Client: The target is a cupin domain-containing protein from Brevibacterium aurantiacum.

Target sequence: MTSSTPTNVPPNADEANEANEANEANEANDSDFVLLAGGLAELATQNPVRDGSVSPHRTYSGEHVRIRHLAFDAGVVLAEHSAPRPVVIIVVEGEVLFTVGTDTHRLSAGAVLHLDQGISHSVTAVETSRLVLTLVV

Starting minibinder: GIYGPFAMLYAAAALRDLLPEQRERGMREAARAVERAERRTRDDEAVERAVERVVARVLERYR

Folding the sequences together gives this model.
């Protein structure tokens, strides 16, 4: 029996209920498979870019993995931080500067990287960009 | 602490339409929630949920 799909939607004065079915997590579906997003258009619908910010989306939270989606406006910086779990990061759209220690990597769509838990890093969006993060639970 | 980066991004997004003073106060409440949760758990999802509850309360307060 599969637990619910993503239920995290930034509250814009809206309840996570049937009034916004695109953000509703399907709890109680007995499913071993869930399609979280069929492509970039659906990712953009789930998590629109917000001016001057990094917009987060809680795409999936399962027993073994969590999927998060960060949408960056062009030029925005996600300041140095570390993840509480090992994480695979995929750049699915755009281009970012990814800094770890003294090394800066210019990553475009299709880039894939892995960080161990606790490794500090920062991200600067060169243009509007989207990162999909898979955290190991 | 460092355990709350996604939770704080969530709080910022959720509170973005509040008046500046309300938003600042709500963000401080969210930061305090991260600190409290990090003392009790090393589960980042539990920290996120604690912040979600604070954010919901802040939004209700300024409805």
């Amino acid at each position: 029996m599969t637990s619910s799909t993503p239920t995290n939607v930034p509250p814009n004065a809206d309840e996570a209920n049937e009034a916004n079915e695109a953000n509703e997590a399907n709890e109680a579906n007995d499913s071993d498979f869930v399609l979280l997003a069929g492509g970039l258009a659906e990712l953009a619908t789930q998590n629109p870019v917000r001016d001057g910010s990094v917009s987060p989306h809680r795409t999936y939270s399962g027993e073994h993995v969590r999927i998060r989606h960060l949408a960056f406006d062009a030029g925005v910086v996600l300041a140095e931080h570390s993840a509480p779990r090992p994480v695979v990061i995929i750049v699915v759209e755009g281009e970012v500067l990814f800094t770890v220690g003294t090394d800066t990597h210019r990553l475009s769509a299709g880039a894939v990287l892995h960080l161990d838990q606790g490794i500090s890093h920062s991200v600067t969006a060169v243009e509007t960009s989207r990162l999909v993060l898979t955290l190991v639970v | 602490g460092i355990y709350g980066p996604f939770a704080m991004l969530y709080a910022a997004a959720a509170l973005r339409d509040l008046l500046p003073e309300q938003r600042e106060r709500g963000m401080r409440e969210a930061a305090r929630a991260v600190e409290r949760a990090e003392r009790r758990t090393r589960d980042d999802e539990a920290v996120e949920r604690a912040v979600e509850r604070v954010v919901a309360r802040v939004l209700e307060r300024y409805r």

Consultant: Every structure and binding outcome discussed here is computed, not measured.

Client: The first step is p.Arg49Tyr, in the binder's helix 3. Arg49 has no stable contact with the target. What happens?

Consultant: Computed binding goes up sharply, so this becomes the template, the running best on which swaps are made. Tyr49 rests against target Arg58, while binder Ile2 and Tyr3 reach target Gln117. An aromatic ring probably suits an arginine neighbour better than another positive charge does.

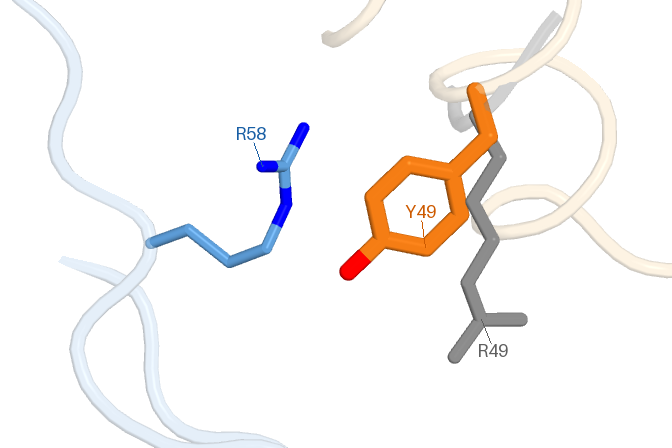
The p.Arg49Tyr swap beside target Arg58, with the old side chain gray, the new one orange and the target blue. Here and below, any dashes link polar atoms that lie close in one sampled model; a bond that most other predictions lack is treated as absent in the text.

Client: What about p.Pro5Trp with p.Leu9Phe, in helix 1? Pro5 touches target His81, and Leu9 meets target Val54, Pro56 and Leu78.

Consultant: The predicted effect is positive, and both enter the template. Trp5 covers target Ala83, Pro84, Leu133 and Leu135; Phe9 meets target Pro56, Leu70, Leu78 and His81. Burying more nonpolar surface may help, though neither swap can be credited alone.

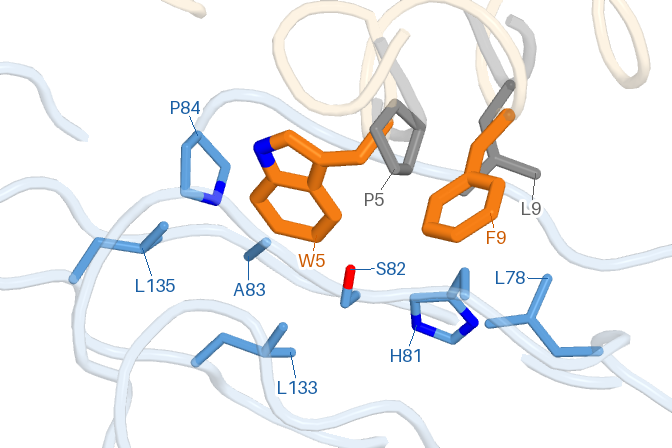
The p.Pro5Trp and p.Leu9Phe swaps with target Leu78, His81, Pro84, Leu133 and Leu135.

Client: Next come p.Glu45Arg and p.Glu48Pro, in helix 3. Both glutamates form salt bridges with target Arg58 and Arg68, and Glu45 also with target Arg66.

Consultant: This variant is far inferior by the score, and it cannot be placed reliably on the target. Reversing a charge beside arginines and putting proline in a helix are both plausible causes.

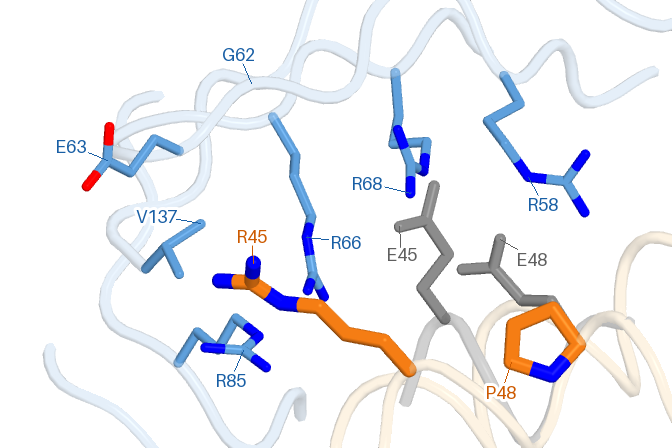
The p.Glu45Arg and p.Glu48Pro swaps, laid onto the template's pose, with target Arg58, Arg66 and Arg68.

Client: And p.Glu48Asp alone, shortening the acid that bridges target Arg58 and Arg68?

Consultant: Computed binding goes down steeply. Asp48 keeps only the bridge to Arg58, suggesting that reach matters here as well as charge.

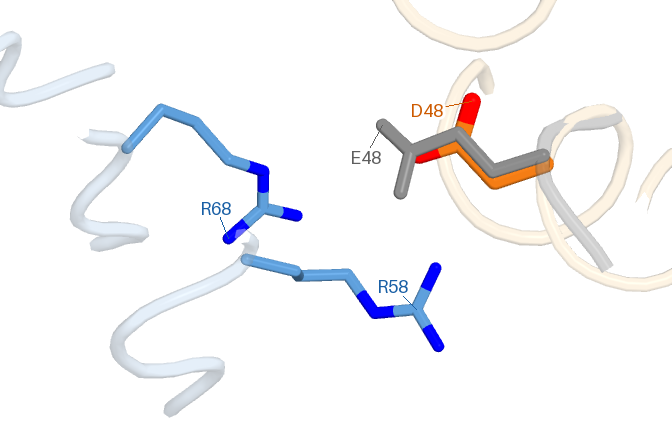
The p.Glu48Asp swap with target Arg58 and Arg68.

Client: How about p.Tyr10Met with p.Tyr49Arg? Tyr10, in helix 1, grazes target Pro56, and Tyr49 lies against target Arg58.

Consultant: The pair is predicted to diminish binding greatly. Met10 settles against Pro56, but Arg49 brings positive charge near Arg58, and the binder shifts. Repulsion would fit the first step, although Met10 may contribute.

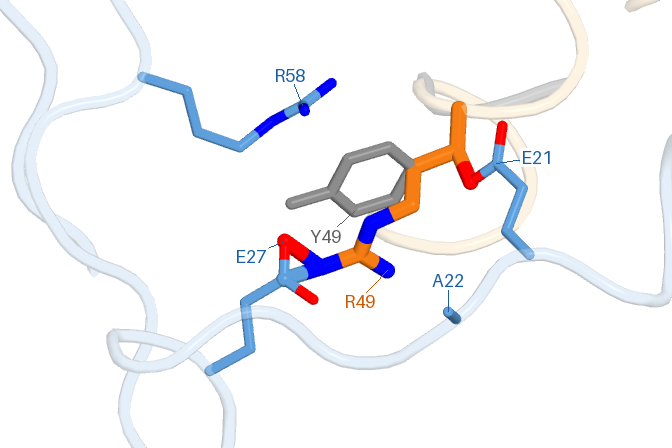
The p.Tyr49Arg swap with target Glu21, Glu27 and Arg58, the old binder laid onto the new pose.

Client: Then p.Phe9Asn with p.Tyr10Val? Phe9 contacts target Pro56, Leu70, Leu78 and His81, while Tyr10 just brushes Pro56.

Consultant: The predicted effect is negative. Both new residues touch only Pro56. A small polar residue at binder position 9 probably leaves the target's leucines poorly covered.

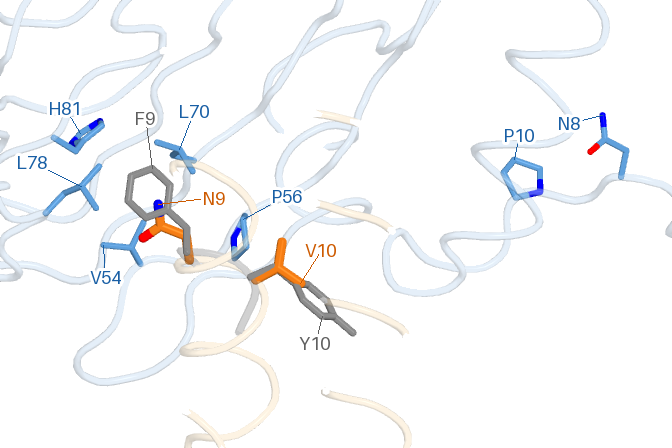
The p.Phe9Asn and p.Tyr10Val swaps with target Pro56, Leu70, Leu78 and His81.

Client: What does p.Arg42Thr do? Arg42 sits in a binder loop and has no lasting target contact.

Consultant: Computed binding goes down. Thr42 skims target Arg85, and binder Ile2 leaves target Ser82. These small changes offer no clear explanation.

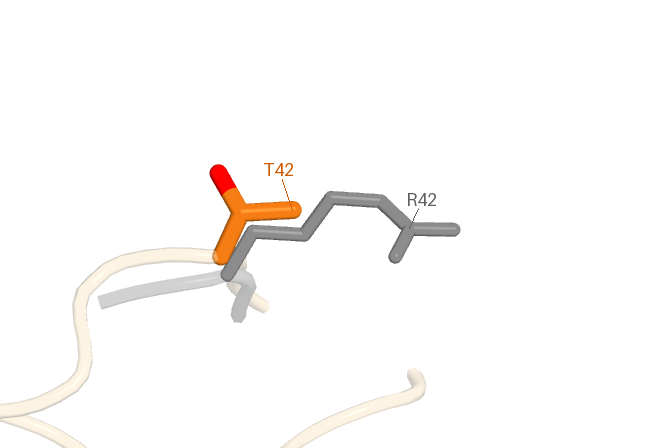
The p.Arg42Thr swap, with no target residue near enough to draw.

Client: And p.Tyr10Pro, at the position that lightly touches target Pro56?

Consultant: The predicted effect is strongly negative, with no dependable bound arrangement. Proline lacks the backbone hydrogen that helical bonding needs, so it may distort helix 1.

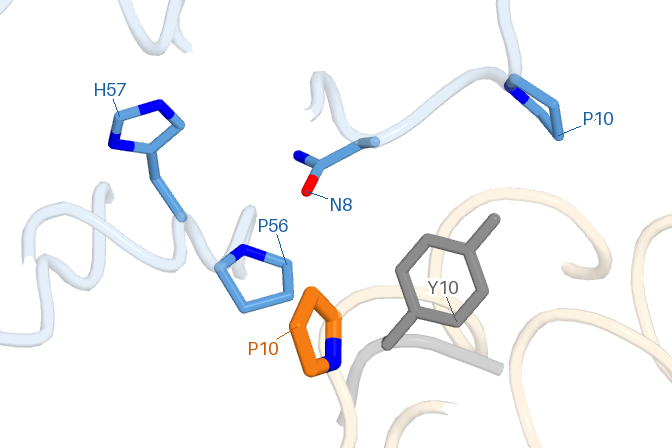
The p.Tyr10Pro swap, laid onto the template's pose, with target Pro56 and His57.

Client: Now p.Ile2Asn with p.Phe9Leu. Ile2, in the binder's opening loop, touches target Ser82, Ala83 and Pro84. Phe9 sits against target Pro56, Leu70, Leu78 and His81.

Consultant: Together they are predicted to boost binding, and the template now carries Asn2, Trp5, Leu9 and Tyr49. Asn2 hydrogen-bonds to Ser82 and the Ala83 backbone while still touching Pro84. Leu9 keeps Pro56, Leu70 and Leu78, and binder Trp5 picks up His81 but leaves target Pro84 and Leu135. The new hydrogen bonds may explain the gain, but this step does not separate the swaps.

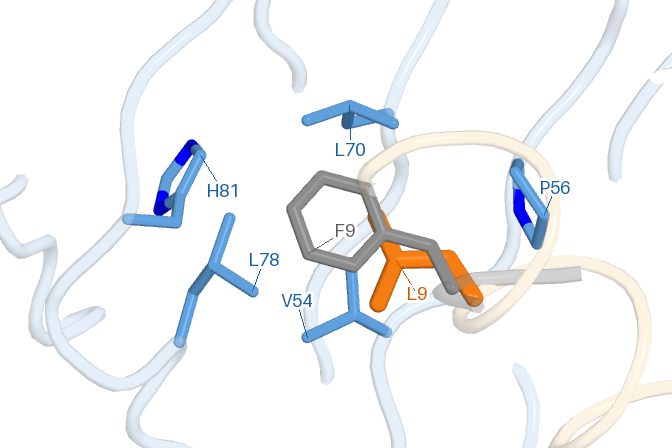
The p.Phe9Leu swap with target Val54, Pro56, Leu70, Leu78 and His81.

Client: What of p.Leu9Asp with p.Tyr10Lys? Leu9 covers target Pro56, Leu70 and Leu78, with Tyr10 at the edge of Pro56.

Consultant: Computed binding goes down a long way, and the binder's placement becomes uncertain. Burying a charge against that nonpolar patch is probably costly.

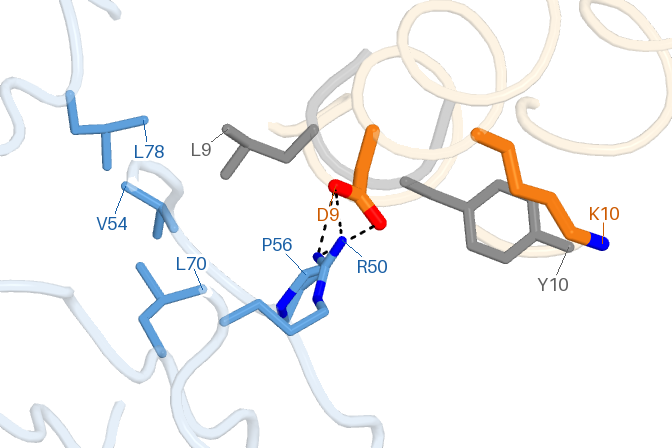
The p.Leu9Asp and p.Tyr10Lys swaps with target Pro56, Leu70 and Leu78.

Client: And p.Asn2Phe, replacing the residue that hydrogen-bonds to target Ser82 and Ala83?

Consultant: By the score, it is much inferior. Phe2 contacts target Ala83, Pro84 and Leu135, but the hydrogen bonds vanish and the binder moves. This target loop seems to prefer a compact polar partner.

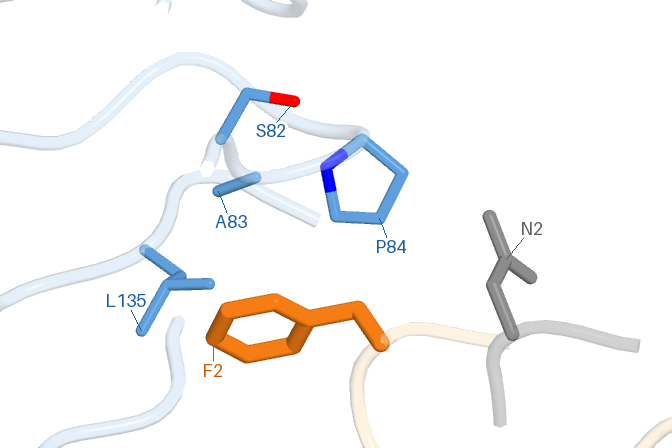
The p.Asn2Phe swap with target Ser82, Ala83, Pro84 and Leu135, the old binder laid onto the new pose.

Client: How do p.Phe6Asn and p.Tyr49Leu fare? Phe6, in helix 1, lies across target Pro56, His57, Arg58 and Arg68; Tyr49 also leans on Arg58.

Consultant: They are predicted to diminish binding substantially. Both replacements make only glancing contacts, and binder Glu45 loses its bridge to Arg58. The rings likely offer broad surfaces that smaller side chains cannot match, though their separate contributions are unknown.

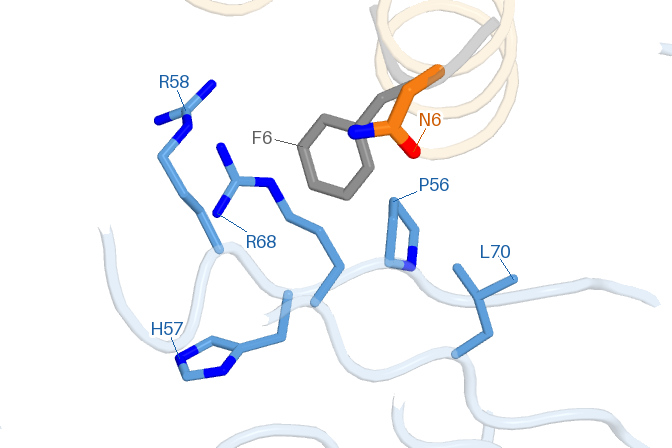
The p.Phe6Asn swap with target Pro56, His57, Arg58, Arg68 and Leu70.

Client: Take p.Trp5Leu with p.Phe6His. Trp5 touches target His81, Ala83 and Leu133, and Phe6 has the contacts just described.

Consultant: The predicted effect is negative and large. The binder repositions, with Leu5 on target Leu78 and His81, and His6 on target Arg68 and Leu70. The smaller pair probably fills this surface less well.

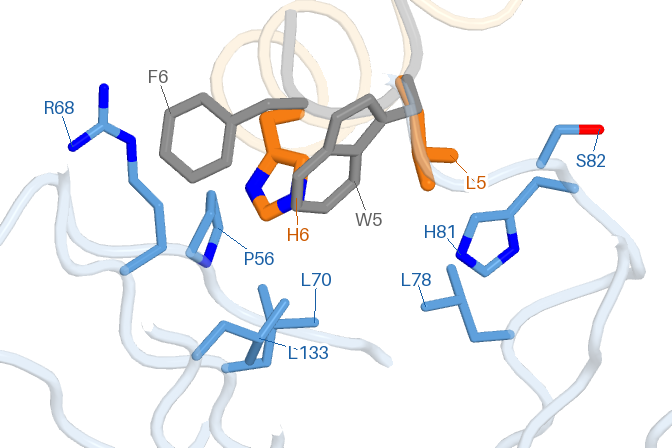
The p.Trp5Leu and p.Phe6His swaps with target Pro56, Arg68, Leu70, Leu78, His81 and Leu133.

Client: What about p.Asp44Glu with p.Glu52Arg, in helix 3? Asp44 bridges target Arg66 and Arg85, and Glu52 bridges target Arg58.

Consultant: Computed binding goes down sharply. Glu44 keeps its bridges, but Arg52 sits near Arg58, the pose changes, and binder Tyr49 loses that arginine. The charge reversal is the likelier cause.

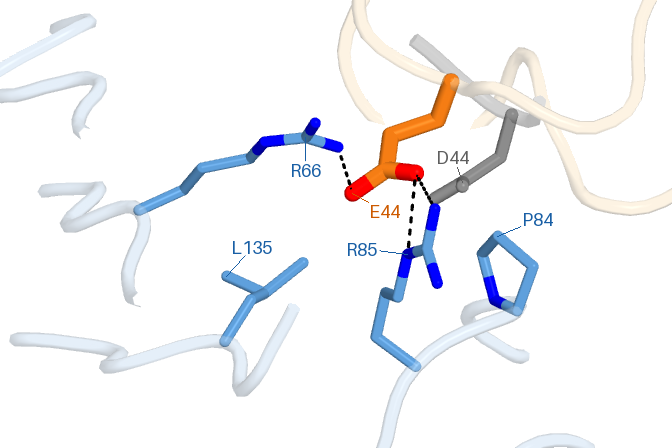
The p.Asp44Glu swap with target Arg66, Pro84, Arg85 and Leu135.

Client: And p.Asp43Glu? Asp43, in the loop before helix 3, pairs with target Arg66 and Arg85.

Consultant: That design is far inferior by the score. Glu43 holds only Arg85, the binder shifts, and its Glu45 parts from target Arg58. The longer acid apparently fits this spacing poorly.

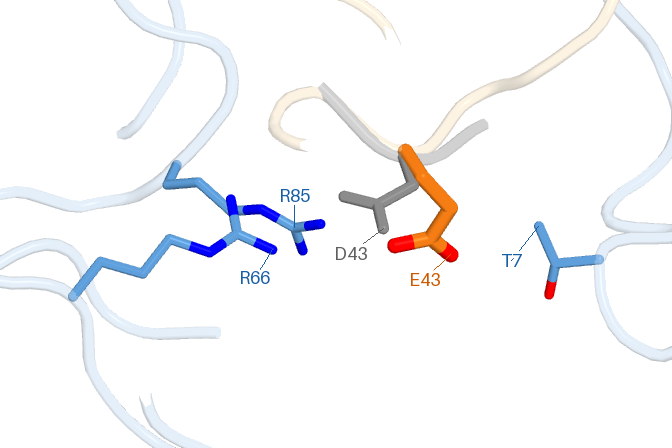
The p.Asp43Glu swap with target Arg66 and Arg85, the old binder laid onto the new pose.

Client: Next is p.Arg16Gln with p.Glu48Gln. Arg16, in helix 1, touches target Arg50 despite their like charges, and Glu48 bridges target Arg58 and Arg68.

Consultant: The predicted effect is heavily negative, and no trustworthy pose emerges. Neutralizing Glu48 is a plausible cause, given its sensitivity to shortening, but Gln16 could also matter.

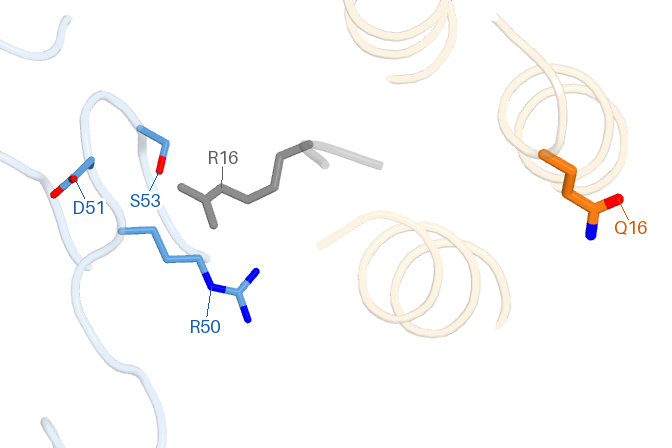
The p.Arg16Gln swap, laid onto the template's pose, with target Arg50, Asp51 and Ser53.

Client: How about p.Arg16Tyr with p.Asp43Asn? Arg16 adjoins target Arg50, while Asp43 bridges target Arg66 and Arg85.

Consultant: This combination is predicted to diminish binding greatly. Tyr16 hydrogen-bonds to the backbone of target Asp51, but Asn43 scarcely reaches Arg66. The lost salt bridges probably outweigh that bond.

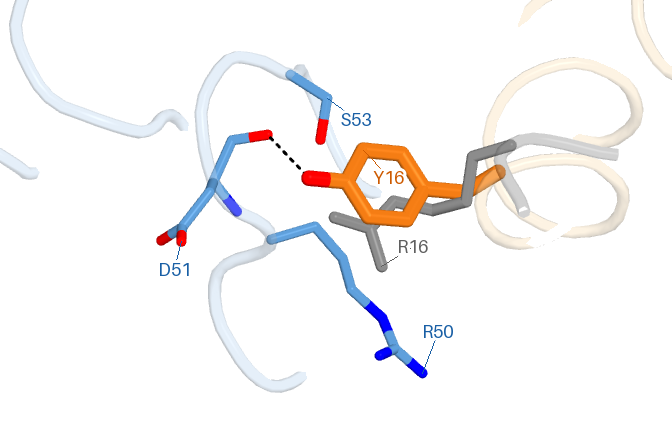
The p.Arg16Tyr swap with target Arg50, Asp51 and Ser53.

Client: And p.Asp43Tyr with p.Glu45Thr? Between them, these acids bridge target Arg58, Arg66, Arg68 and Arg85, and Glu45 hydrogen-bonds to target Ser61.

Consultant: Computed binding goes down by a wide margin. Both replacements make only faint contacts, and binder Asn2 loses part of its hold. Removing the two charges likely undoes much of the salt-bridge network.

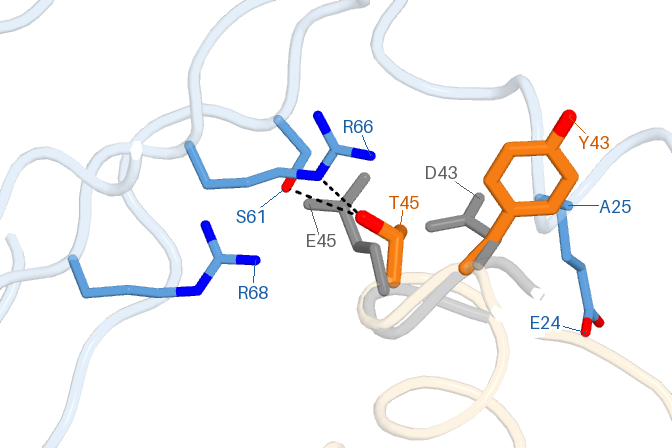
The p.Asp43Tyr and p.Glu45Thr swaps with target Ser61, Arg66 and Arg68, the old binder laid onto the new pose.

Client: What does p.Arg16Tyr do alone, replacing the positive charge beside target Arg50?

Consultant: It is inferior by the score. The binder shifts, and Tyr16 only brushes the target loop from Arg50 to Ser53. Arginine's packing may be worth more than its repulsion costs. The drop is larger when Asn43 accompanies Tyr16, which supports a role for binder Asp43.

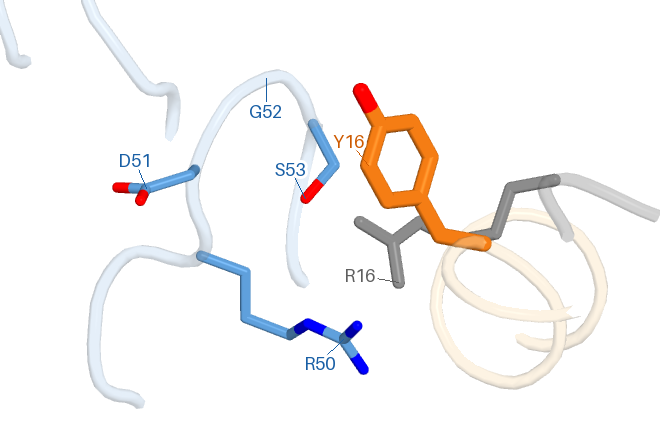
The p.Arg16Tyr swap with target Arg50, Asp51, Gly52 and Ser53.

Client: Which design comes out best overall?

Consultant: The template from the ninth step, far superior to the start by the score, with a confidently predicted interface. It carries p.Ile2Asn, p.Pro5Trp and p.Arg49Tyr, with position 9 back at leucine.

Final sequence: GNYGWFAMLYAAAALRDLLPEQRERGMREAARAVERAERRTRDDEAVEYAVERVVARVLERYR

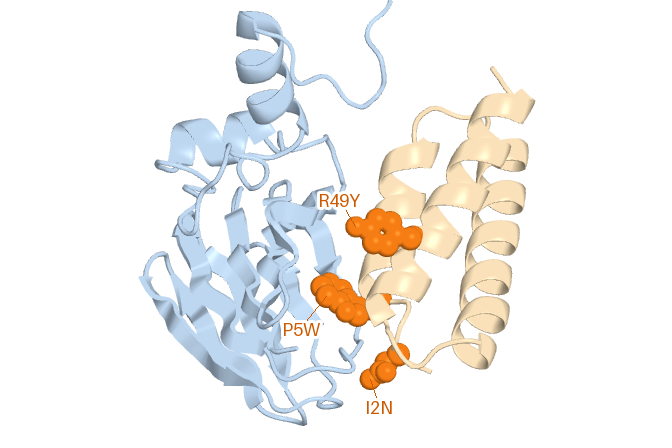
The final complex, with the target pale blue, the binder pale orange and the side chains that differ from the start as orange spheres.

Client: So what does this target want from a binder?

Consultant: The predictions favor acids facing target Arg58, Arg66, Arg68 and Arg85, supplied by binder Asp43, Asp44, Glu45, Glu48 and Glu52. Length matters, with aspartate preferred at 43 and glutamate at 48. A tyrosine at binder position 49 adds a ring against Arg58.

They also favor hydrophobic bulk on helix 1: Trp5 against target His81, Ala83 and Leu133, Phe6 across target Pro56 to Arg58, and leucine or phenylalanine at 9 against target Leu70 and Leu78. At binder position 2, they favor asparagine, which hydrogen-bonds to the target loop at Ser82 and Ala83.

They disfavor removing those acids, placing positive charge near Arg58, putting proline at 10 or 48, making the hydrophobic positions small or polar, and replacing binder Arg16 or Arg42 with the residues tried. Several of these lessons rest on paired swaps, so they are firmer for each patch than for any one residue.